Target, a bacterial dTTP/UTP pyrophosphatase: MYKTEKKLILASASPRRKSMLENLGIRFSICSAEIDEEPRPGEMPENLVVRLATEKVQSVAQRYPESWVLGADTIVCINDEILGKPTDQDEAVEMLMRLSGTTHDVFTGYSLLHRVYAIERSGYRRSGVSFGAFDLATAQAYVATGEPLDKAGAYGIQGLGSGLVREITGSYTSIVGIPLDSVISLLTEYGVISSVIAG

Starting nanobody: QVQLVESGGGLVQAGGSLRLSCAASGYTSDIRYLGWFRQAPGKEREGVAAMKLKGGKALYADSVKGRFTISRDKGKNTVYLQMDSLKPEDTATYYCAAYEGFSVYSSSAHWGQGTQVTVSS

Backbone model:
């Protein structure tokens, strides 16, 4: 579908982001960065995800100034509260019970940077996710699989967590971890990728 | 009702220190953060430091990291802001706030009356 024309680094260790880009035929290397992911006082979620995506990309681009660097960050929001990754299984269960039977928002920010060309582009997507009602035992069983422990809001819409989701509004790929429509458009704009006609 | 009373402001020379206190009462189960915001003349009010009540995680604006420390005394129901290495640009009215989440400017947020901090060069 796509051919990679320039050096691209994904500044994320997320297997879901990796898989989504690989499935499109995009070639890249991975280099993740450790950054402080806590919100600033009063920081709105759309600003937070863009800032974190940008900080990840900036950190990696210092090491690879001649490569295009793509990064992303995803958070889950419910009742004016930001849900990050759970610290342990008990917190994961607590998060899931808050989400059960209700609608929450998922925000994903993305950033693309090339240090030598001094190009930095960013944006975000807000999507809605409604959960069916489920009991404590179901939440505990899901957390016991280990699947939710590296994910914002203690769930993934793919895999074992797919059965918890009743409906979505907005971008499916953004809920998974990166809004592919926006990212593909951006990578194409700068000639990092091009469309390929398959015979 | 949540009530917030600030104290500890004043005039200090650049490089000096001050400690702000906020006596807080009337918490509801909806309040998840206690924090400090500031407003300089002609500027918008901005977040300085906040503490998540559950777990005690501290959050800071980039401009104050390493210089300011937020802390809490559960026994006295008091939140403190230790301000070290003060700069003239830290001059502002400092407000204590109690709020639920990221929408601190919503009607659910509670504010103190403020205390003036002035840093001379």
């Amino acid at each position: 579908m796509y051919k990679t024309e320039k050096k691209l680094i994904l500044a994320s260790a997320s297997p879901r982001r990796k898989s989504m880009l690989e499935n499109l035929g995009i070639r890249f290397s991975i280099c993740s960065a450790e950054i402080d992911e806590e919100p600033r006082p009063g920081e709105m979620p759309e600003n937070l995800v863009v800032r974190l995506a940008t900080e990840k990309v900036q950190s990696v681009a210092q090491r690879y100034p001649e490569s295009w660097v793509l990064g992303a960050d995803t958070i889950v929001c419910i009742n004016d509260e930001i849900l990050g990754k759970p610290t342990d299984q008990d917190e994961a269960v607590e998060m899931l019970m808050r989400l059960s039977g209700t609608t929450h928002d998922v925000f994903t920010g993305y950033s693309l940077l090339h240090r030598v060309y001094a190009i930095e582009r960013s944006g975000y997507r807000r999507s809605g996710v409604s959960f069916g009602a489920f009991d404590l035992a179901t939440a505990q069983a899901y957390v016991a699989t280990g699947e939710p422990l590296d994910k914002a809001g203690a769930y993934g819409i793919q895999g074992l967590g797919s059965g918890l989701v009743r409906e979505i509004t907005g971008s499916y790929t953004s809920i998974v971890g990166i809004p592919l429509d926006s990212v593909i458009s951006l990578l194409t704009e700068y000639g990092v990728i091009s469309s390929v006609i398959a015979g | 009702q949540v009530q917030l009373v600030e104290s500890g402001g004043g005039l200090v020379q650049a490089g000096g220190s001050l400690r702000l206190s906020c006596a807080a009462s009337g918490y509801t189960s909806d309040i998840r953060y206690l924090g400090w915001f500031r407003q300089a003349p002609g500027k918008e009010r901005e977040g300085v430091a906040a503490m998540k009540l559950k777990g005690g995680k501290a959050l800071y604006a980039d401009s104050v990291k390493g210089r300011f420390t937020i802390s809490r005394d559960k026994g006295k129901n008091t939140v403190y802001l230790q301000m070290d290495s003060l700069k003239p640009e830290d001059t502002a009215t400092y407000y204590c706030a109690a709020y639920e989440g990221f929408s601190v400017y919503s009607s659910s947020a509670h504010w103190g009356q403020g205390t003036q901090v002035t840093v001379s060069s």

The site centred on two acidic stretches of the target, one from Asp36 to Pro45 and another around Asp80 and Glu81. At the start, the binder's CDR3 residue Phe102 lay against target Met44, Pro45, Cys77, Asp80, Glu81 and Ile82. Binder Phe37, Ala50 and Leu59 surrounded target Pro41, while binder Arg32 and Lys52 formed salt bridges with Glu81.

All structures and binding outcomes here were computed, not measured. Residues are numbered sequentially along each chain, without an antibody numbering scheme.

## Variant 1: G55D, E100R, V104G

Against the starting design, this variant won on predicted affinity. In CDR3, Glu100 had only grazed target Asp80, whereas Arg100 lay against Glu81 and formed a salt bridge with it, despite the nearby target Arg98. Swapping an acid for a base plausibly suited this acidic patch. Neither Asp55 in CDR2 nor Gly104 in CDR3 made a lasting contact.

The binder also shifted, pairing its Lys52 with target Glu38 and its Lys57 with Asp36. No single edit could take the credit, and all three were carried into the current lead.

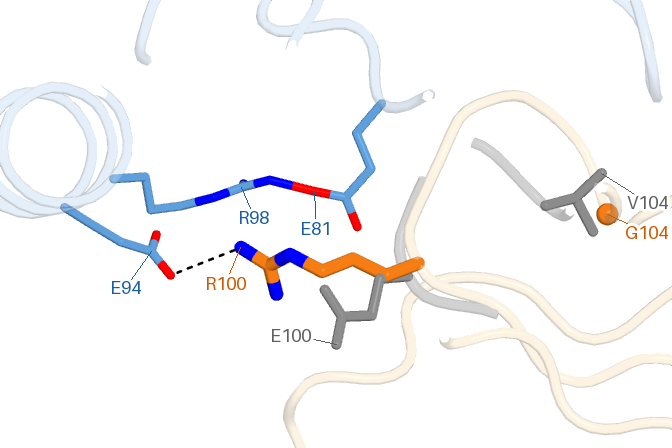
E100R and V104G near target Glu81, Glu94 and Arg98, with the old binder overlaid on the new pose, old side chains gray, new ones orange and target residues blue. Only one of the repeated predictions is pictured each time, with dashes for its possible hydrogen bonds; some don't hold up in repeat predictions, and the text doesn't count them.

## Variant 2: K52H, F102V, S103T

This set underperformed the current lead by a wide margin in the predictions. Lys52 had paired with target Glu38, Phe102 had covered the patch around Met44 and Ile82, and Ser103 had only brushed the surface. No reliable pose emerged afterwards. Losing a positive charge and a large ring together could explain that, but the edits could not be judged separately.

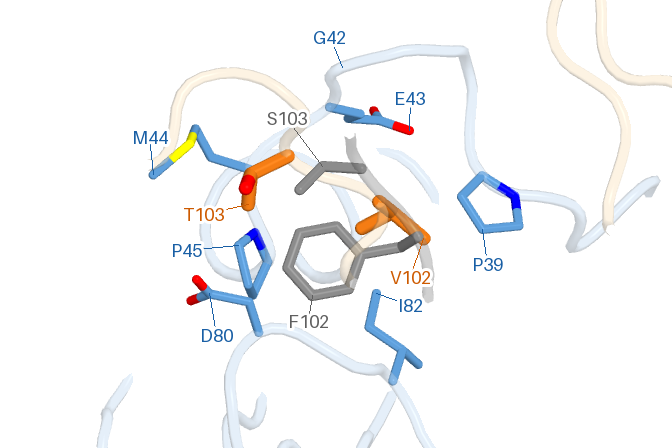
F102V and S103T beside target Gly42, Met44, Pro45, Asp80 and Ile82.

## Variant 3: Y99F

Y99F seemed to hurt predicted binding. This CDR3 edit removed only a hydroxyl, and neither ring made a lasting target contact. Nearby, however, binder Phe102 left target Met44, Pro45 and Asp80 and met Arg40. The hydroxyl may have helped position the loop.

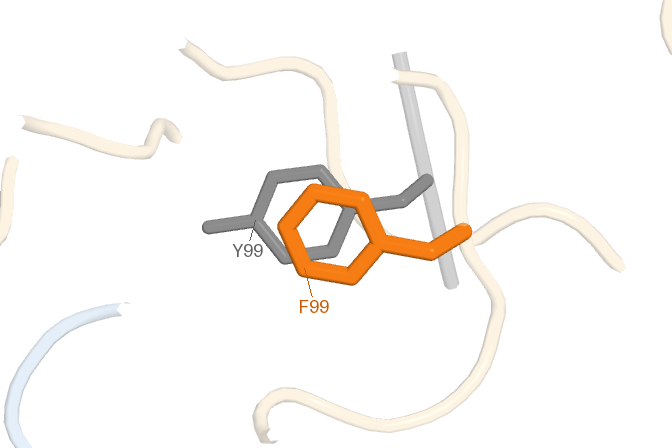
Y99F, with no target residue close enough to be drawn.

## Variant 4: R100E, G104V

The modelling left this variant less able to bind than the current lead. Glu100 lost arginine's salt bridge with target Glu81 and only skimmed Asn79, while Val104 brushed Gly42. The binder shifted, and its Arg32 paired with Glu81 instead. Since only G55D remained from the first variant, the earlier gain apparently needed at least one of the CDR3 edits.

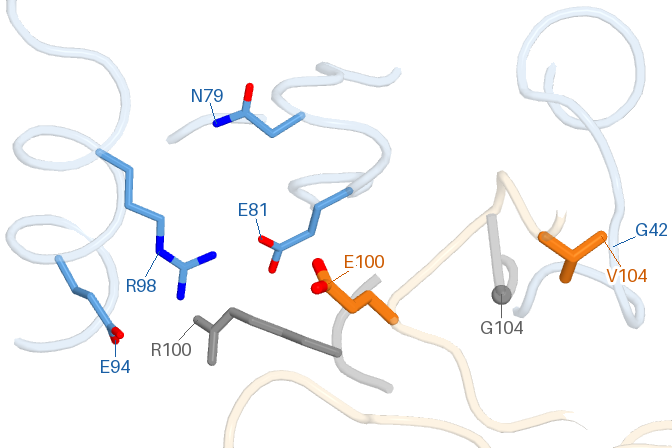
R100E and G104V near target Gly42, Asn79, Glu81 and Arg98.

## Variant 5: R100Y, F102L

With R100Y and F102L, predicted affinity was lost. Tyr100 still rested on target Glu81 and hydrogen-bonded to target Arg98, but a neutral ring could not keep the salt bridge. The smaller Leu102 reached Pro39 and Ile82, giving up the rest of phenylalanine's patch. Either edit could have been responsible.

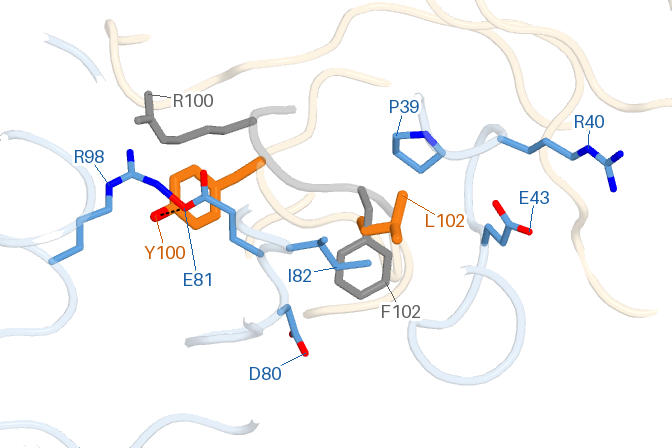
R100Y and F102L with target Pro39, Glu81, Ile82 and Arg98.

## Variant 6: K57R

K57R pushed predicted binding essentially nowhere. Arginine preserved this CDR2 position's salt bridge with target Asp36, though it no longer leaned on Glu38. Either positive side chain appeared adequate, and the current lead kept lysine.

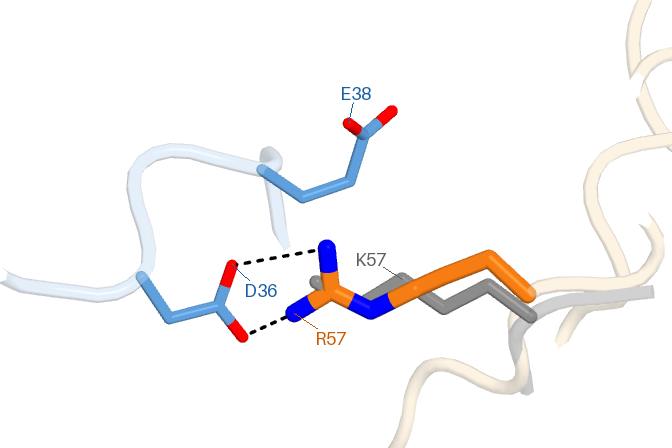
K57R beside target Asp36 and Glu38.

## Variant 7: G101N

Against the current lead, G101N lost on predicted affinity. Gly101 had lightly touched target Asp80 and Glu81. Asparagine pressed against Asp80, but neighbouring binder Arg100 lost its packing on Glu81. Glycine's small size and backbone freedom may have let this part of CDR3 sit properly.

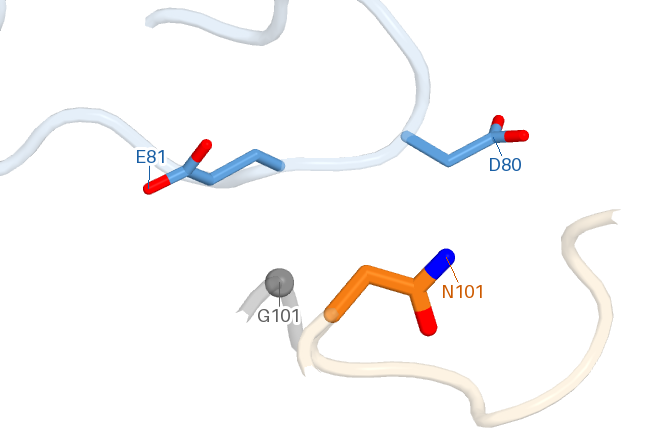
G101N next to target Asp80 and Glu81.

## Variant 8: A50G, F102Q

This pair underperformed the current lead in the predictions. Removing the methyl group of Ala50 in CDR2 left only a glancing contact with target Pro41. The polar Gln102 met Pro39 and Ile82 but abandoned Met44, Pro45, Asp80 and Glu81. Both edits gave up nonpolar contact, a plausible shared cost.

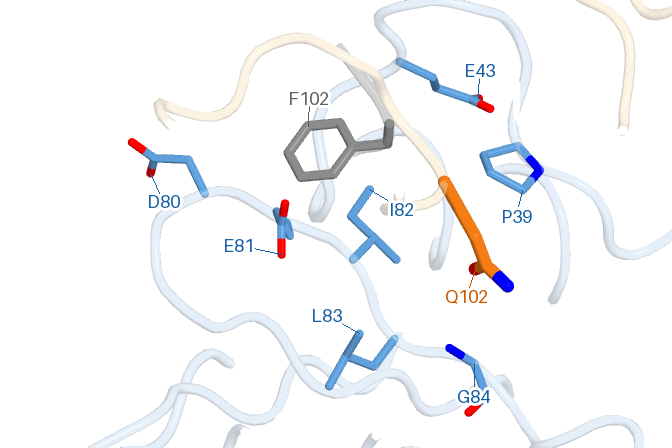
F102Q among target Pro39, Asp80, Glu81 and Ile82.

## Variant 9: K52A, Y105F, S106L

These edits seemed to hurt predicted binding badly, and the variant had no dependable pose. Alanine removed the charge that had paired Lys52 with target Glu38. The two CDR3 edits removed hydroxyls from residues on the fringe of Asp80. This was the second large drop involving Lys52, although other edits accompanied it both times.

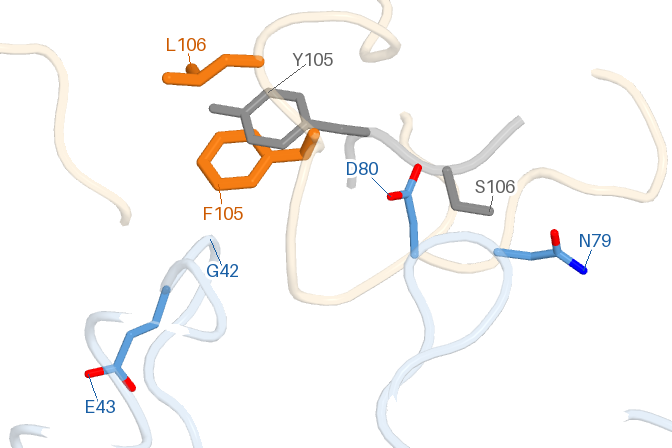
Y105F and S106L near target Gly42, Glu43, Asn79 and Asp80.

## Variant 10: F102L

F102L was predicted to leave the binder about as able to bind as before. Leucine gave up phenylalanine's broad patch but rested on target Pro39 and made a backbone hydrogen bond with Gly42. Binder Arg32 also paired with Glu81, perhaps compensating. The ring was therefore replaceable here, which pointed to R100Y, or the combination, as the trouble in variant 5. The current lead kept Phe102.

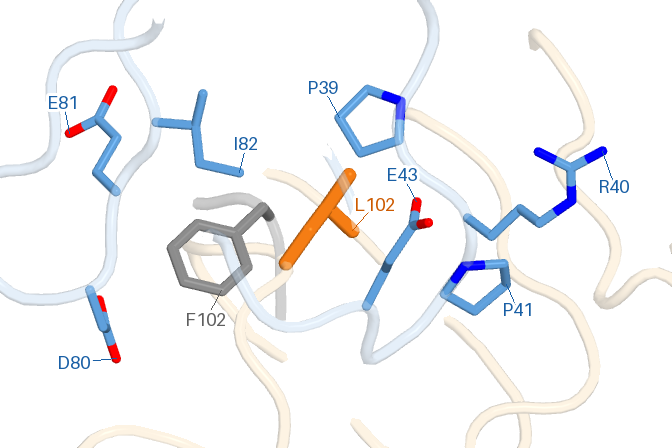
F102L near target Pro39, Asp80, Glu81 and Ile82.

## Variant 11: R32K, S108R

With R32K and S108R, predicted affinity was gained. Neither original residue had held a steady contact in the current lead. Lys32 in CDR1 just reached target Glu81, while Arg108 in CDR3 lay along Asn79 and Asp80, although binder Arg100 lost its packing on Glu81. A long, positive side chain beside this acidic loop was the likelier contributor, but it was not tested alone. Both edits were carried forward.

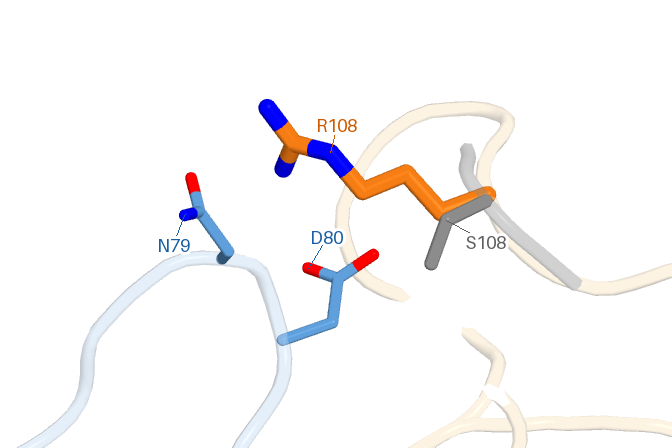
S108R beside target Asn79 and Asp80, with the old binder overlaid on the new pose.

## Variant 12: A50T, R100G, Y105I

This trio pushed predicted binding sharply downward. Thr50 kept alanine's contact with target Pro41, and position 105 had no lasting contact before or after. The clearest change was at position 100, where arginine had rested on Asp80 and glycine held nothing. Losing that reach and charge probably mattered, though the other edits may have contributed.

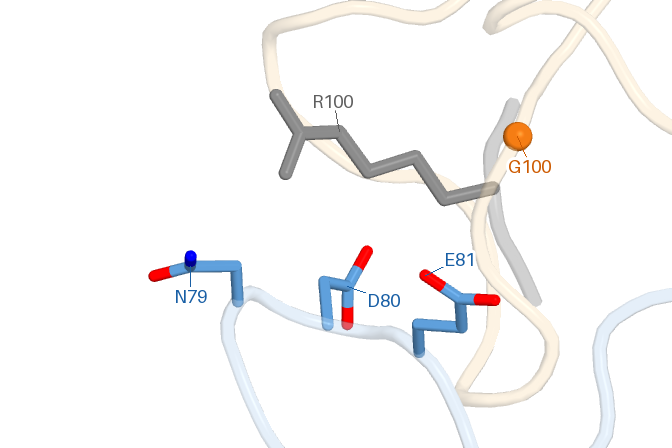
R100G near target Asn79, Asp80 and Glu81.

## Variant 13: K57R, Y99R, G104Q

Against the current lead, this variant lost heavily on predicted affinity and yielded no trustworthy pose. In the lead, Lys57 touched target Glu38 and Gly104 skimmed Met44, while Tyr99 now lay on Gly42 and hydrogen-bonded to its backbone. K57R had been harmless earlier, so suspicion fell on replacing the tyrosine or adding bulk at position 104.

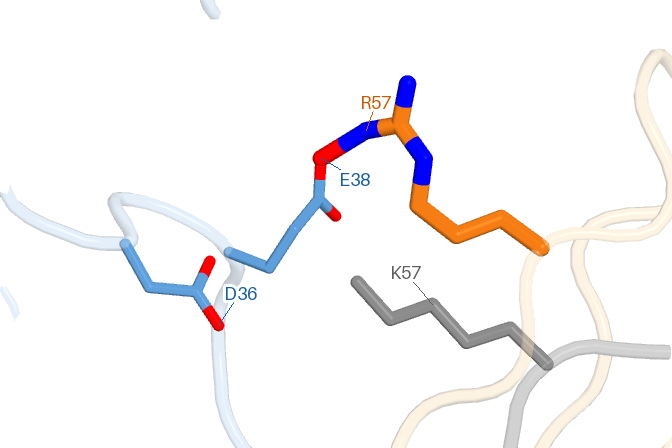
K57R with target Asp36 and Glu38.

## Variant 14: S103T

S103T outperformed the current lead in the predictions and was carried forward. Serine had brushed target Gly42, and threonine added only a light touch on Met44. The larger changes were nearby: binder Arg100 settled back onto Glu81, and binder Tyr105 gained packing on Pro45 and a hydrogen bond to Glu46. The branched side chain may have steadied CDR3. This also suggested that the other two edits had sunk variant 2.

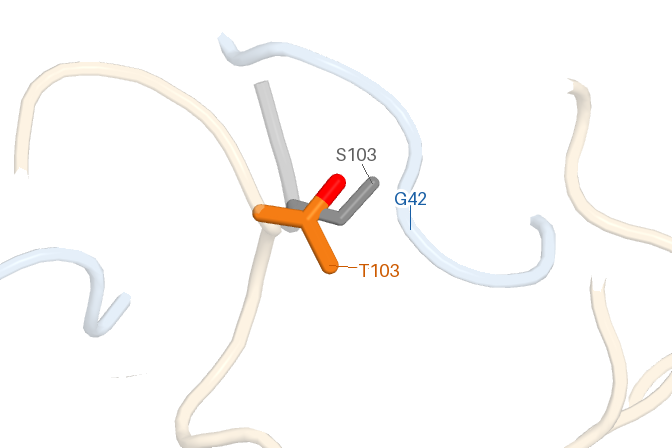
S103T beside target Gly42.

## Variant 15: Y105N, R108N

This pair seemed neutral for predicted binding. Tyr105 had covered target Met44, Pro45, Phe107 and Arg126 and hydrogen-bonded to Glu46, and asparagine kept none of that. At position 108, packing and hydrogen bonding moved from Asn79 to Asp80, while binder Ser106 lost a backbone hydrogen bond to Asp80. The contacts did not readily explain the tie, and the current lead stayed unchanged.

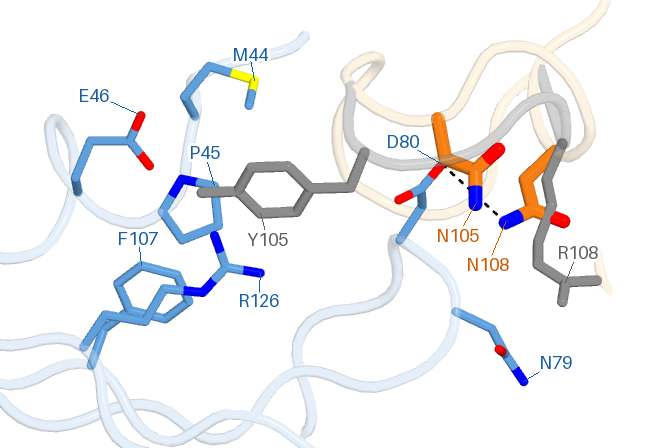
Y105N and R108N with target Met44, Pro45, Glu46, Asn79, Asp80, Phe107 and Arg126.

## Variant 16: R100E

R100E was predicted to leave the binder far less able to bind. Arg100 had lain against target Asn79 and Glu81, hydrogen-bonding to the backbone of the first and forming a salt bridge with the second. Glutamate only grazed Asp80 and Glu81, probably repelled by both. Binder Tyr99 also let go of Gly42, and Tyr105 of Pro45. Made alone, this edit was the clearest evidence for arginine here.

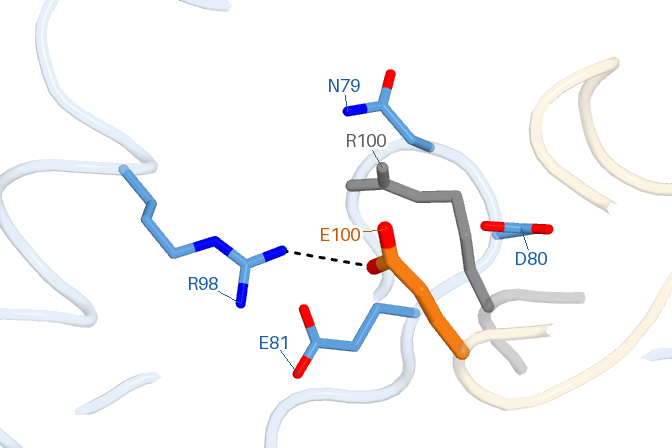
R100E near target Asn79, Asp80, Glu81 and Arg98.

## What this target wants

The best design was variant 14, carrying R32K, G55D, E100R, S103T, V104G and S108R. Its predicted binding was far better than the starting design's, with moderate confidence in the modelled interface.

Final sequence: QVQLVESGGGLVQAGGSLRLSCAASGYTSDIKYLGWFRQAPGKEREGVAAMKLKDGKALYADSVKGRFTISRDKGKNTVYLQMDSLKPEDTATYYCAAYRGFTGYSSRAHWGQGTQVTVSS

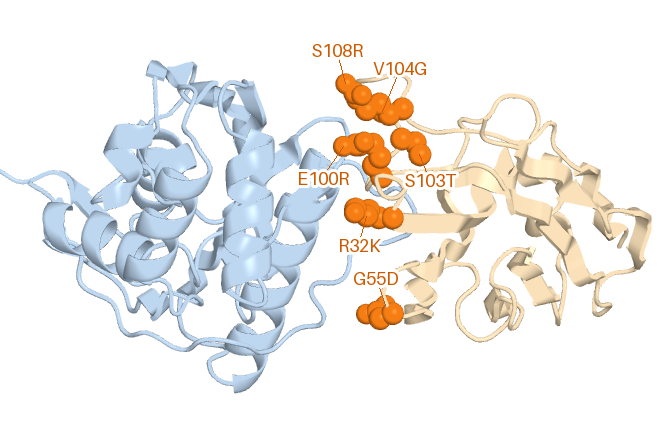
The final complex, with the target pale blue, the binder pale orange and side chains that differ from the start as orange spheres.

The predictions favor positive charge facing the target's acidic residues, above all binder Arg100 at Glu81. Lys52 at Glu38 looks worth keeping, and position 57 accepts lysine or arginine. At position 108, arginine or asparagine can hydrogen-bond to the Asn79–Asp80 loop.

They also favor nonpolar contact, with binder Ala50 and Leu59 on target Pro41 and a hydrophobic side chain at position 102, where phenylalanine covers the patch around Met44 and Ile82 and leucine tied with it. Within CDR3, they prefer Tyr99 against target Gly42, glycine at 101 and threonine at 103. Tyr105 makes broad contact but may be dispensable.

The main thing to avoid is an acid at position 100. Removing the hydroxyl of Tyr99 or putting asparagine at 101 also lowered predicted binding. Losing Lys52 and enlarging Gly104 look risky, though both were tested only alongside other edits.